# Redesigning a minibinder against a Yarrowia Alba-like protein

The target was the DNA/RNA-binding protein Alba-like domain-containing protein from Yarrowia.

Target sequence: MTDTKQITNNSSIHDTVEQSHKQLLADHQVKLSATGKGCTKIITVVQLVKQLAGNKGDENGKTIFQYNRISSNDSGDKPAPQLDIVLSLAQVAELDTPEWTLQTELPVHPKKTKKSKKA

Starting binder: DDKIENILIILQISIDFLDKIISTIGTKDELDKALDELKEYLKSKGYSEEASEIIDEFEEEKDEILDFLN

The two are predicted to dock like this:
């Protein structure tokens, strides 16, 4: 299991993107996490990493799987957003759970059709 | 009350939106337009206060994004 990169409001986008892209190619997976004001930065970072992996000199265009987990972090005085993202060159079976959403071109609606309304 | 829940929804929408368009952005004008479109979309969904906060944070990142893209 690789270490999760913590993204803060002070993180350098350029440096973090370069490091994350390098790790993605080397380990075939990179894990990132952010809370509070770092949440927009992690979104930016992962999009730029995917652009590097798809655009820079790699004619075969690697398929990048992006798993997102969006939650509330209650460890501080007030709830803050928390965003956990895993980029991987292969699907990750351990992340095929309700907590994680696999990023696709499809709408955000899950394909669940079951109704449950009883007490 | 539902401020944190609205922020989580906005973040999900932002992830989906940027995933579709970031590969087509190469100039400041294109990035400015994209963030404006996202902001207006979020406002139209009723998230005006939280949308402004989140989009302002993305706008603080614009120079670094453009520097990376160039």
């Amino acid at each position: 299991m690789t270490d999760t990169k913590q993204i803060t409001n002070n993180s350098s986008i350029h440096d973090t993107v370069e490091q994350s892209h390098k790790q993605l190619l080397a380990d075939h997976q990179v894990k990132l996490s952010a809370t509070g004001k770092g949440c927009t930065k992690i979104i930016t970072v992962v999009q730029l990493v995917k652009q590097l992996a798809g655009n820079k000199g790699d004619e075969n265009g690697k398929t990048i799987f992006q798993y997102n987990r969006i939650s509330s972090n209650d460890s501080g005085d007030k709830p803050a957003p928390q965003l956990d993202i895993v980029l991987s060159l292969a699907q990750v079976a351990e992340l095929d759970t309700p907590e994680w959403t696999l990023q696709t071109e499809l709408p955000v609606h899950p394909k669940k059709t079951k109704k449950s309304k009883k007490a | 009350d539902d401020k944190i829940e609205n922020i989580l929804i906005i973040l999900q929408i932002s992830i989906d939106f940027l995933d579709k368009i970031i590969s087509t952005i190469g100039t400041k004008d294109e990035l400015d337009k994209a963030l404006d479109e996202l902001k207006e979309y979020l406002k139209s969904k009723g998230y005006s206060e939280e949308a402004s906060e989140i989009i302002d944070e993305f706008e603080e990142e614009k120079d670094e994004i453009l520097d990376f893209l160039n």

Every structure and outcome here was computed, and none was measured in an experiment.

## Round 1

The replacements were I15E, E57S, E64R and F68L. Binder Ile15 lay against target Ile43, Asn68 and Leu83, while the others met target helices at Thr40, Ile13 and Leu48, respectively. In silico, the variant fell far below its parent, the starting design. No reliable pose emerged; putting a charge against Ile43 and Leu83 was one plausible cause.

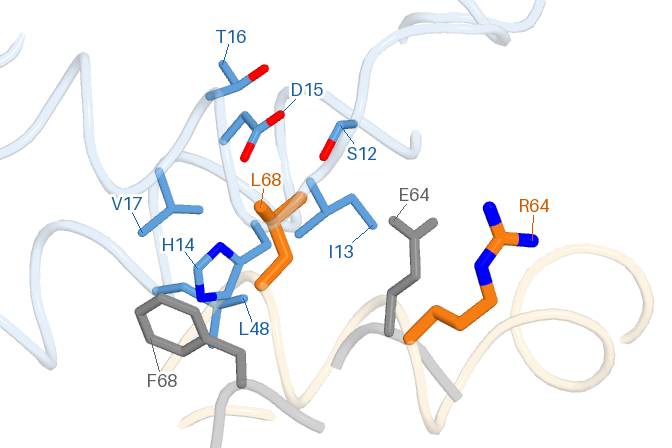
F68L and E64R overlaid on the parent's pose near target Ile13, His14 and Leu48, with old side chains gray, new ones orange and target residues blue. Here and below, any dashes link polar atoms that lie close in one sampled model; the text counts only contacts that most of the models share.

## Round 2

I7L and L11N altered binder residues resting on target Pro81, while I22V and E57V altered neighbors of target Gln47 and Thr40. This design underperformed badly. Binder Asn11 only grazed target Cys39 and Pro81, which leucine had covered, suggesting that this patch needed a nonpolar partner.

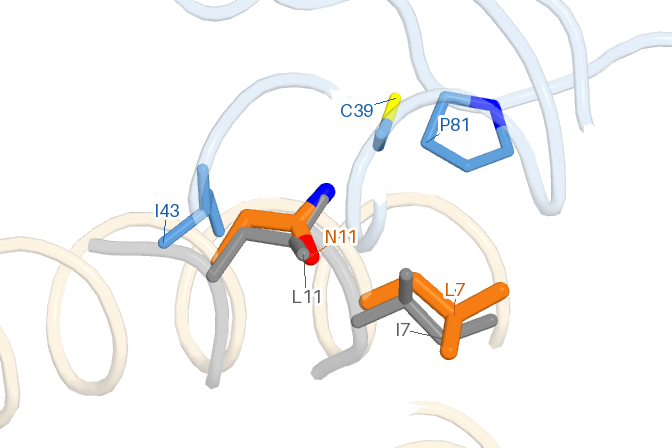
L11N and I7L beside target Cys39, Ile43 and Pro81.

## Round 3

I4L and I7M, at the contact with target Pro81, came with E57S and E64W. Binder Glu57 touched target Lys37 and Thr40, and Glu64 hydrogen-bonded to the target's Ile13 backbone. The parent outperformed the variant. Binder Trp64 reached target His14 but gave up the backbone bond, Ser57 lost target Lys37, and Met7 hardly met the target. Any of these losses may have contributed.

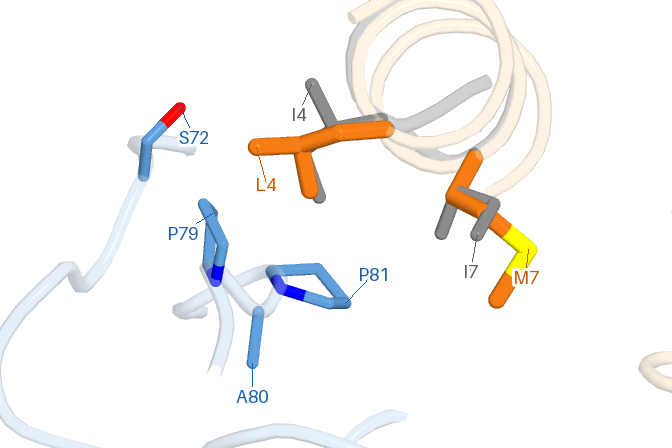
I4L and I7M near target Pro79, Ala80 and Pro81.

## Round 4

Next came L11S, D16G, D19S and L69I. Binder Leu11 covered target Cys39 and Pro81, Asp16 brushed target Gln103, Asp19 formed a salt bridge with target Lys50, and Leu69 touched target Leu48. The result underperformed by a wide margin and could not be placed confidently. Shortening these side chains probably sacrificed both packing and charge pairing.

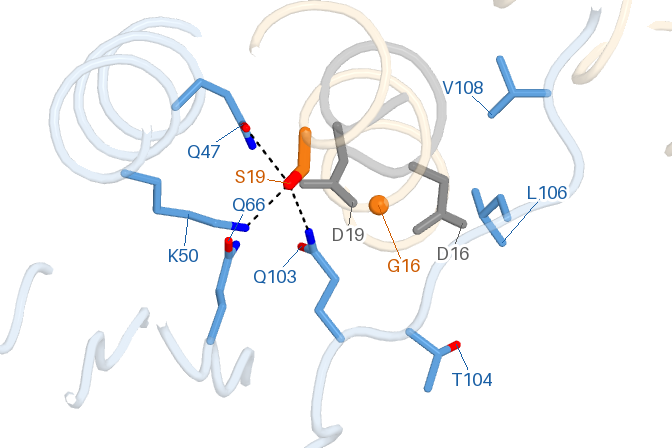
D19S and D16G near target Lys50 and Gln103.

## Round 5

Q12N, F58H, I65T and L69Q changed residues contacting target Ile70, Ile43, Thr44 and Leu48, respectively. The variant scored far below the parent in silico. Its pose was uncertain, but making the hydrophobic face of the binder's third helix more polar was a likely liability.

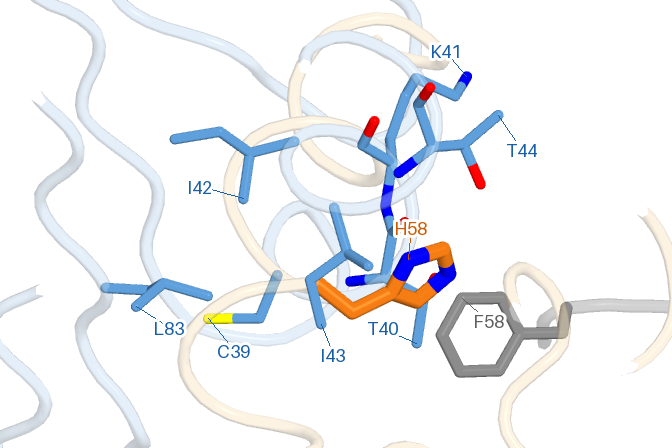
F58H overlaid on the parent's pose near target Thr40, Ile43 and Thr44.

## Round 6

D19E changed the partner of target Lys50, while E57R, F58Y and E61K surrounded target Thr40. Binder Glu61 had hydrogen-bonded to target Thr40, Thr44 and the Lys41 backbone. The combination underperformed heavily. Of those bonds, binder Lys61 kept only that to Thr40; Glu19 lost the salt bridge, and Tyr58 lost target Ile43. New positive charges near target Lys37 and Lys41 may also have hurt.

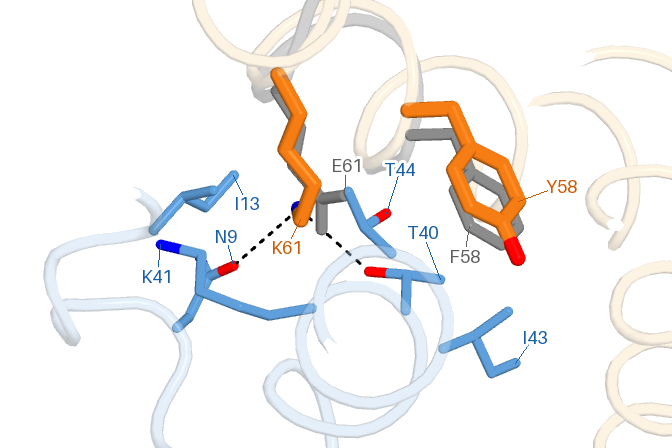
E61K and F58Y among target Thr40, Lys41, Ile43 and Thr44.

## Round 7

This round combined L11K, I22F, E61M and F68V, at positions facing target Pro81, Gln47, Thr44 and Val17, respectively. The parent outperformed it by far. Binder Lys11 bonded to target Thr40 but left Pro81, and binder Val68 no longer reached Val17. Binder Met61 occupied glutamate's place without its hydrogen bonds, hinting that filling the space was insufficient.

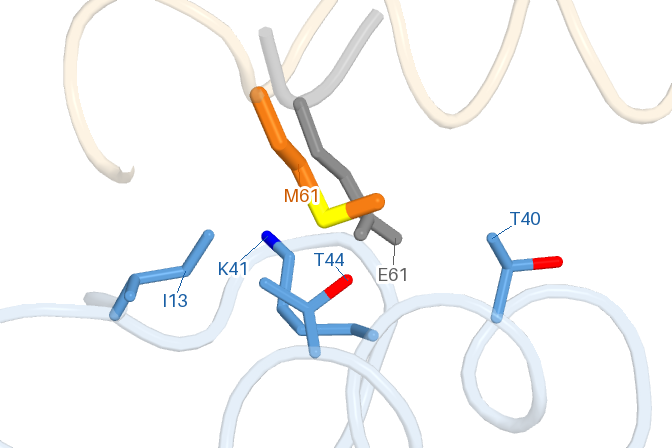
E61M beside target Ile13, Thr40, Lys41 and Thr44.

## Round 8

I15M changed the residue against target Ile43 and Leu83, and E57Y, E61R and E64H removed the glutamates along target Lys37, Thr40 and Ile13. The design underperformed severely, with no dependable pose. Arginine near target Lys41 could have been repulsive, although there were no contacts to confirm it.

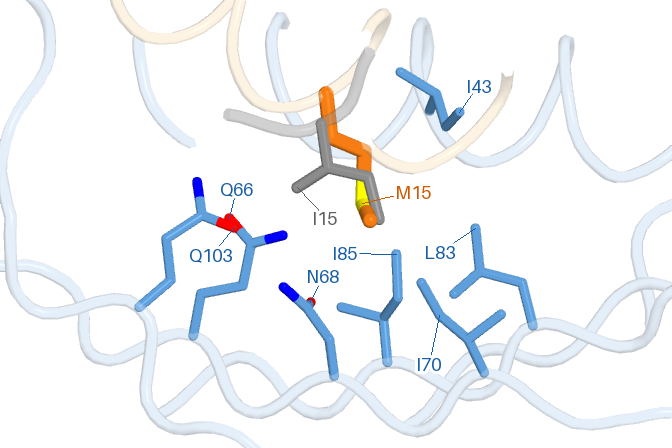
I15M near target Ile43, Asn68 and Leu83.

## Round 9

D19S, E57Q, F58S and F68W altered the partners of target Lys50, Lys37, Ile43 and Leu48, respectively. A large computed drop followed. The binder's placement was unresolved; removing both the salt bridge and the ring of binder Phe58 offered a reasonable explanation.

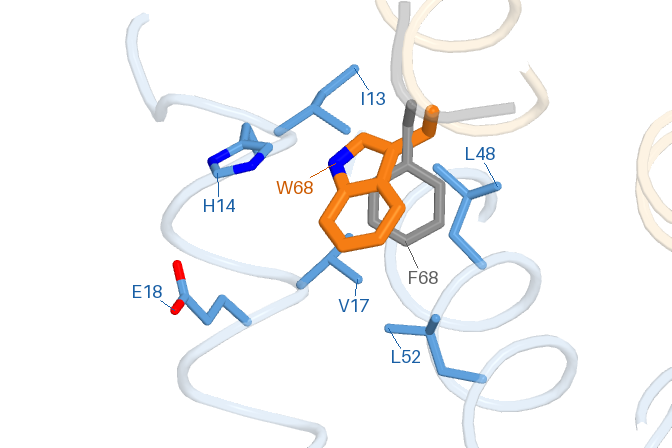
F68W near target His14, Val17, Leu48 and Leu52.

## Round 10

The replacements were Q12R, E57Q, E61Q and F68I. Binder Gln12 touched target Ile70, the glutamates flanked target Thr40, and Phe68 sat among target His14, Val17, Leu48 and Leu52. This variant outperformed the parent in silico, and all four replacements were carried forward.

Binder Arg12 kept target Ile70, Gln57 gained a hydrogen bond to target Thr40, and Gln61 retained those to target Thr40 and Thr44. Binder Ile68 exchanged target Leu52 for Ile13. Neutral amides apparently suited the threonine hydroxyls, although no single replacement could be credited.

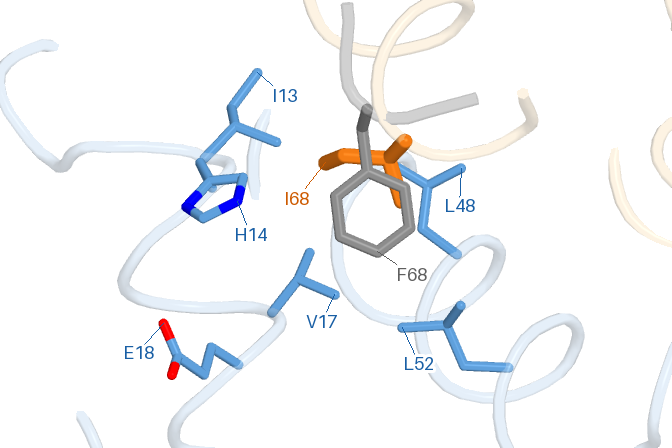
F68I among target Ile13, His14, Val17, Leu48 and Leu52.

## Round 11

The new parent received I15T, I22V, E30K and F58L. Binder Ile15 and Phe58 shared target Ile43, Ile22 met target Gln47 and Gln51, and Glu30 had no steady partner. The variant underperformed greatly. Binder Thr15 bonded to target Gln66 and Gln103 but lost Asn68 and Leu83, while binder Leu58 lost target Ile43. The new polar bonds seemingly could not offset the reduced packing.

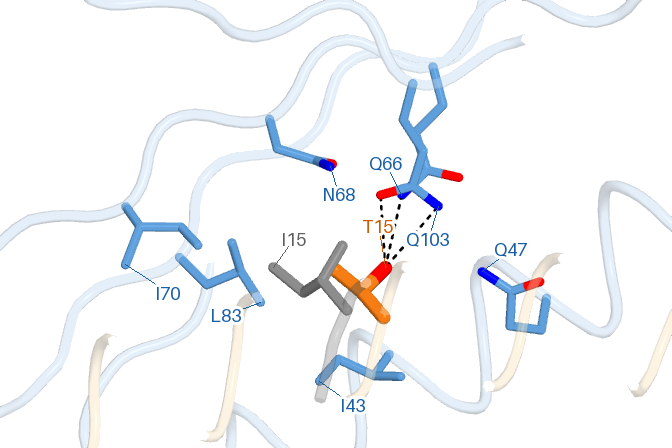
I15T near target Ile43, Gln66, Leu83 and Gln103.

## Round 12

R12L and I22V, facing target Ile70 and Gln47, accompanied I54T and F58L, both beside target Thr40. The parent outperformed this design. Binder Val22 lost target Gln47, Leu58 again missed target Ile43, and Thr54 scarcely reached the target. Smaller side chains probably loosened the fit, despite new contacts with target Lys37.

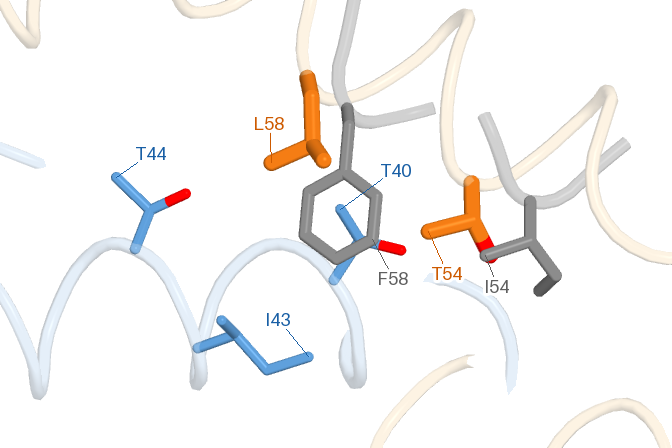
F58L and I54T beside target Thr40, Ile43 and Thr44.

## Round 13

I4L, D19Q, G26K and Q57E were tried together. Binder Ile4 lay along target Pro79 to Pro81, Asp19 paired with target Lys50, Gln57 bonded to target Thr40, and Gly26 made no lasting contact. The variant roughly matched the parent in silico and was not kept. Binder Gln19 hydrogen-bonded to target Lys50, Gln103 and the Thr104 backbone, while binder Glu57 formed a salt bridge with target Lys37. These gains may have balanced the lost salt bridge to Lys50.

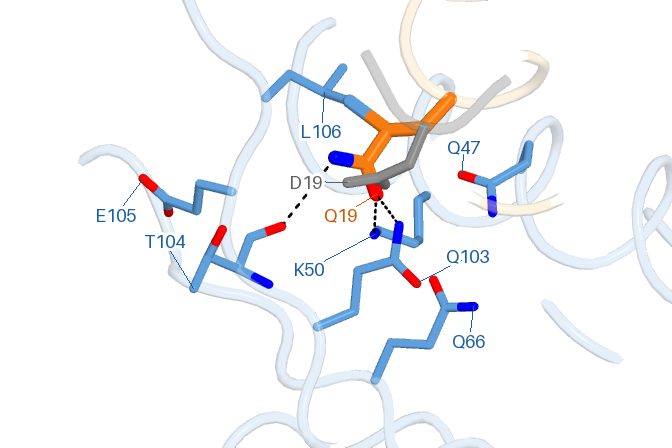
D19Q near target Lys50, Gln103 and Thr104.

## Round 14

L8I, K20L, F58D and E64F followed. Binder Leu8 rested on the target strand around Ile70, Phe58 on target Thr40 and Ile43, and Glu64 on target Ile13; binder Lys20 had no stable contact. The design underperformed sharply and yielded no trustworthy pose. A carboxylate facing target Ile43 was a natural suspect.

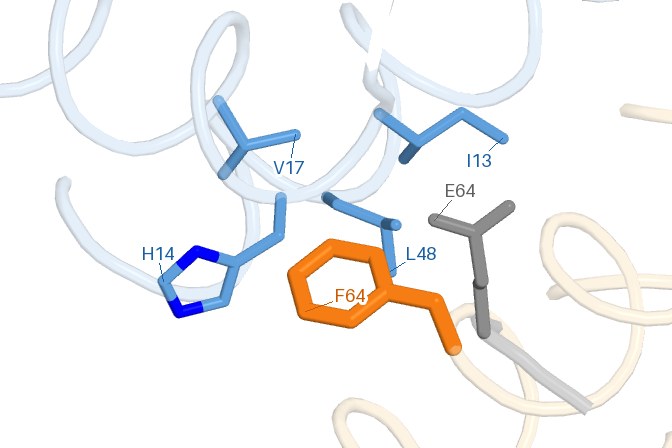
E64F near target Ile13, His14 and Val17.

## Round 15

I15T, I22L, S23Y and T24D all fell on the binder's first helix. Its Ile15 and Ile22 contacted target Leu83 and Gln47, respectively, while its Ser23 and Thr24 made little or no contact. The variant underperformed the parent. Binder Tyr23 reached target Pro107 and His109, but binder Thr15 kept only target Ile43, a loss of packing that may have outweighed the gain.

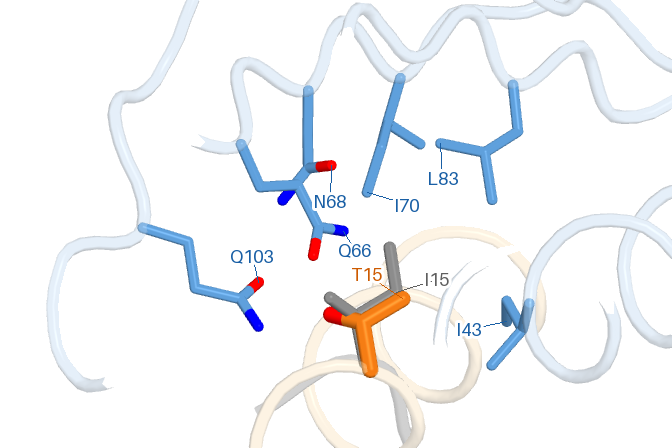
I15T beside target Ile43, Asn68 and Leu83.

## Round 16

L18Q changed a residue skimming target Ile43 and Gln47, I54Y and Q57Y changed neighbors of target Thr40, and E64D shortened the partner of target Ile13. The computed result was far below the parent's. Binder Tyr57 lacked glutamine's bond to Thr40, but other contacts persisted or grew, leaving the size of the drop unexplained.

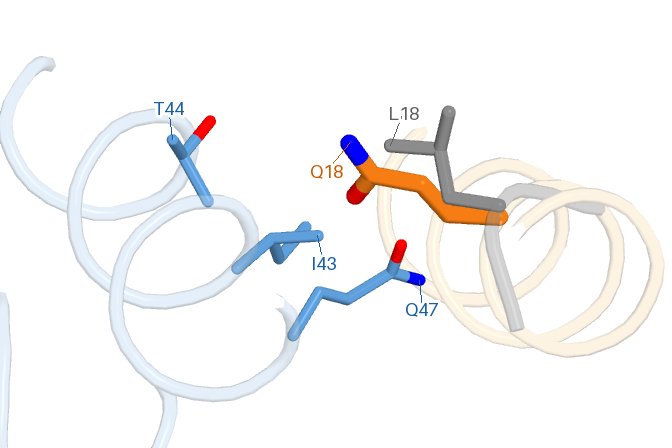
L18Q near target Ile43, Thr44 and Gln47.

## Round 17

This round made L18M, D19Q, K20R and S23P. Binder Asp19 bonded to target Lys50 and Gln103, Leu18 and Ser23 lightly brushed target Ile43 and Gln51, and binder Lys20 had no steady partner. The design outperformed the parent in silico and replaced it, with all four changes retained.

Binder Met18 settled against target Ile43, and Pro23 against target Gln51. Binder Gln19 hydrogen-bonded to target Lys50 and Glu105, and Asp16 gained a bond to target Gln103, while binder Arg20 remained free. An amide can both donate and accept hydrogen bonds, which plausibly suited these opposite charges. However, D19Q had also appeared in the level result of round 13, so its own contribution stayed uncertain.

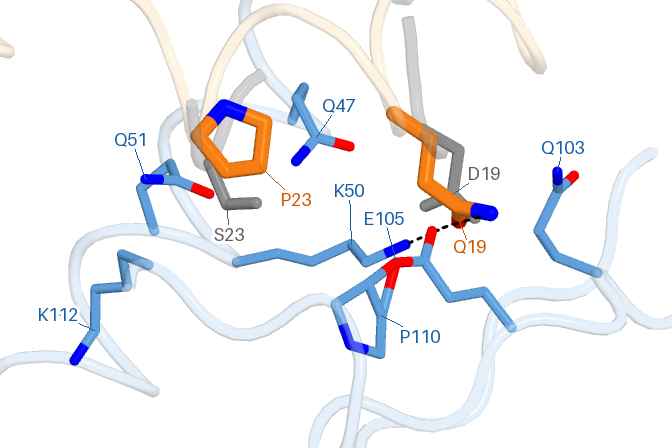
D19Q and S23P near target Lys50, Gln51, Gln103 and Glu105.

## Round 18

I4L and I7P, beside target Pro81, joined Q19M, at target Lys50 and Glu105, and I65A, against target Thr44 and Leu48. The new parent far outperformed this variant. Binder Met19 made no hydrogen bonds, Ala65 lost target Thr44, and binder Leu4 came away from the target. Because Leu4 had held its contacts in earlier rounds, proline may have distorted the start of the helix.

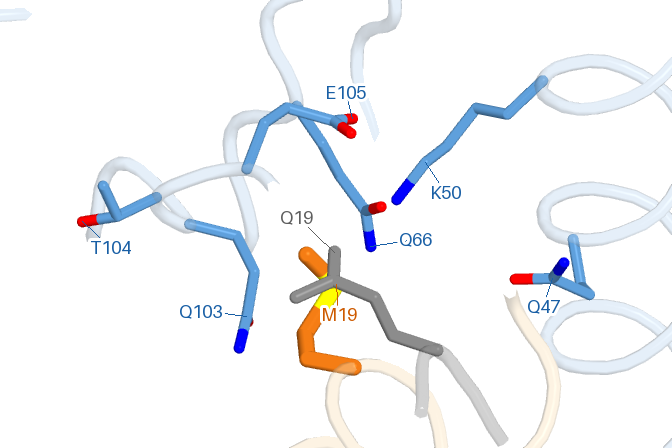
Q19M near target Lys50, Gln103 and Glu105.

## Round 19

P23S and E64M changed the partners of target Gln51 and Ile13, while I54S and F58G changed side chains lying over target Thr40. The variant underperformed drastically, without a credible pose. Stripping hydrophobic bulk from the third helix and introducing glycine probably compromised both the interface and the helix.

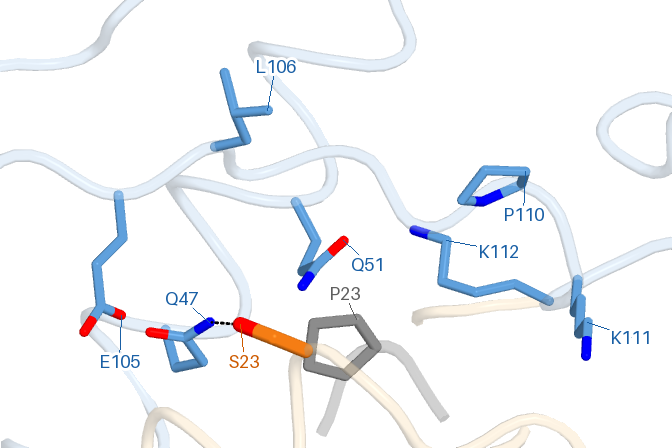
P23S near target Gln47, Gln51 and Pro110.

## The best design and what the predictions favored

The best design came from round 17 and outperformed the start in silico. It carried Q12R, L18M, D19Q, K20R, S23P, E57Q, E61Q and F68I.

Final binder: DDKIENILIILRISIDFMQRIIPTIGTKDELDKALDELKEYLKSKGYSEEASEIIDQFEEQKDEILDILN

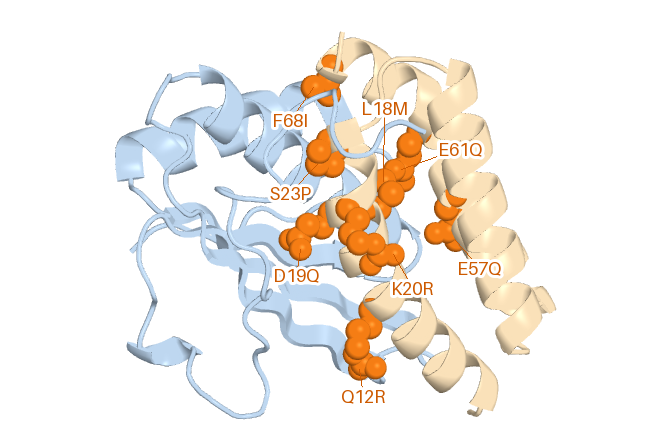
The final complex, with the target pale blue, the binder pale orange and side chains that differ from the start as orange spheres.

Replacements always came in groups, so these preferences are inferences. The predictions favored a hydrophobic center, with binder Leu11 on target Cys39 and Pro81, Ile15 on target Ile43 and Leu83, and Phe58 on target Thr40 and Ile43. Every variant altering one of these underperformed. Binder Ile4, Ile7 and Leu8 extended the nonpolar surface around target Pro81, as did binder Ile65, Ile68 and Leu69 around target Leu48. Binder Met18, Ile22 and Pro23 followed the target helix from Ile43 to Gln51.

Polar sites favored matched hydrogen bonding: glutamine or glutamate at binder positions 57 and 61 for target Thr40 and Thr44, glutamine or aspartate at 19 for target Lys50, and glutamate at 64 for the target's Ile13 backbone. The predictions disfavored small or charged residues in the hydrophobic center, positive charge at binder position 61, and proline or glycine at binder positions 7 and 58, respectively.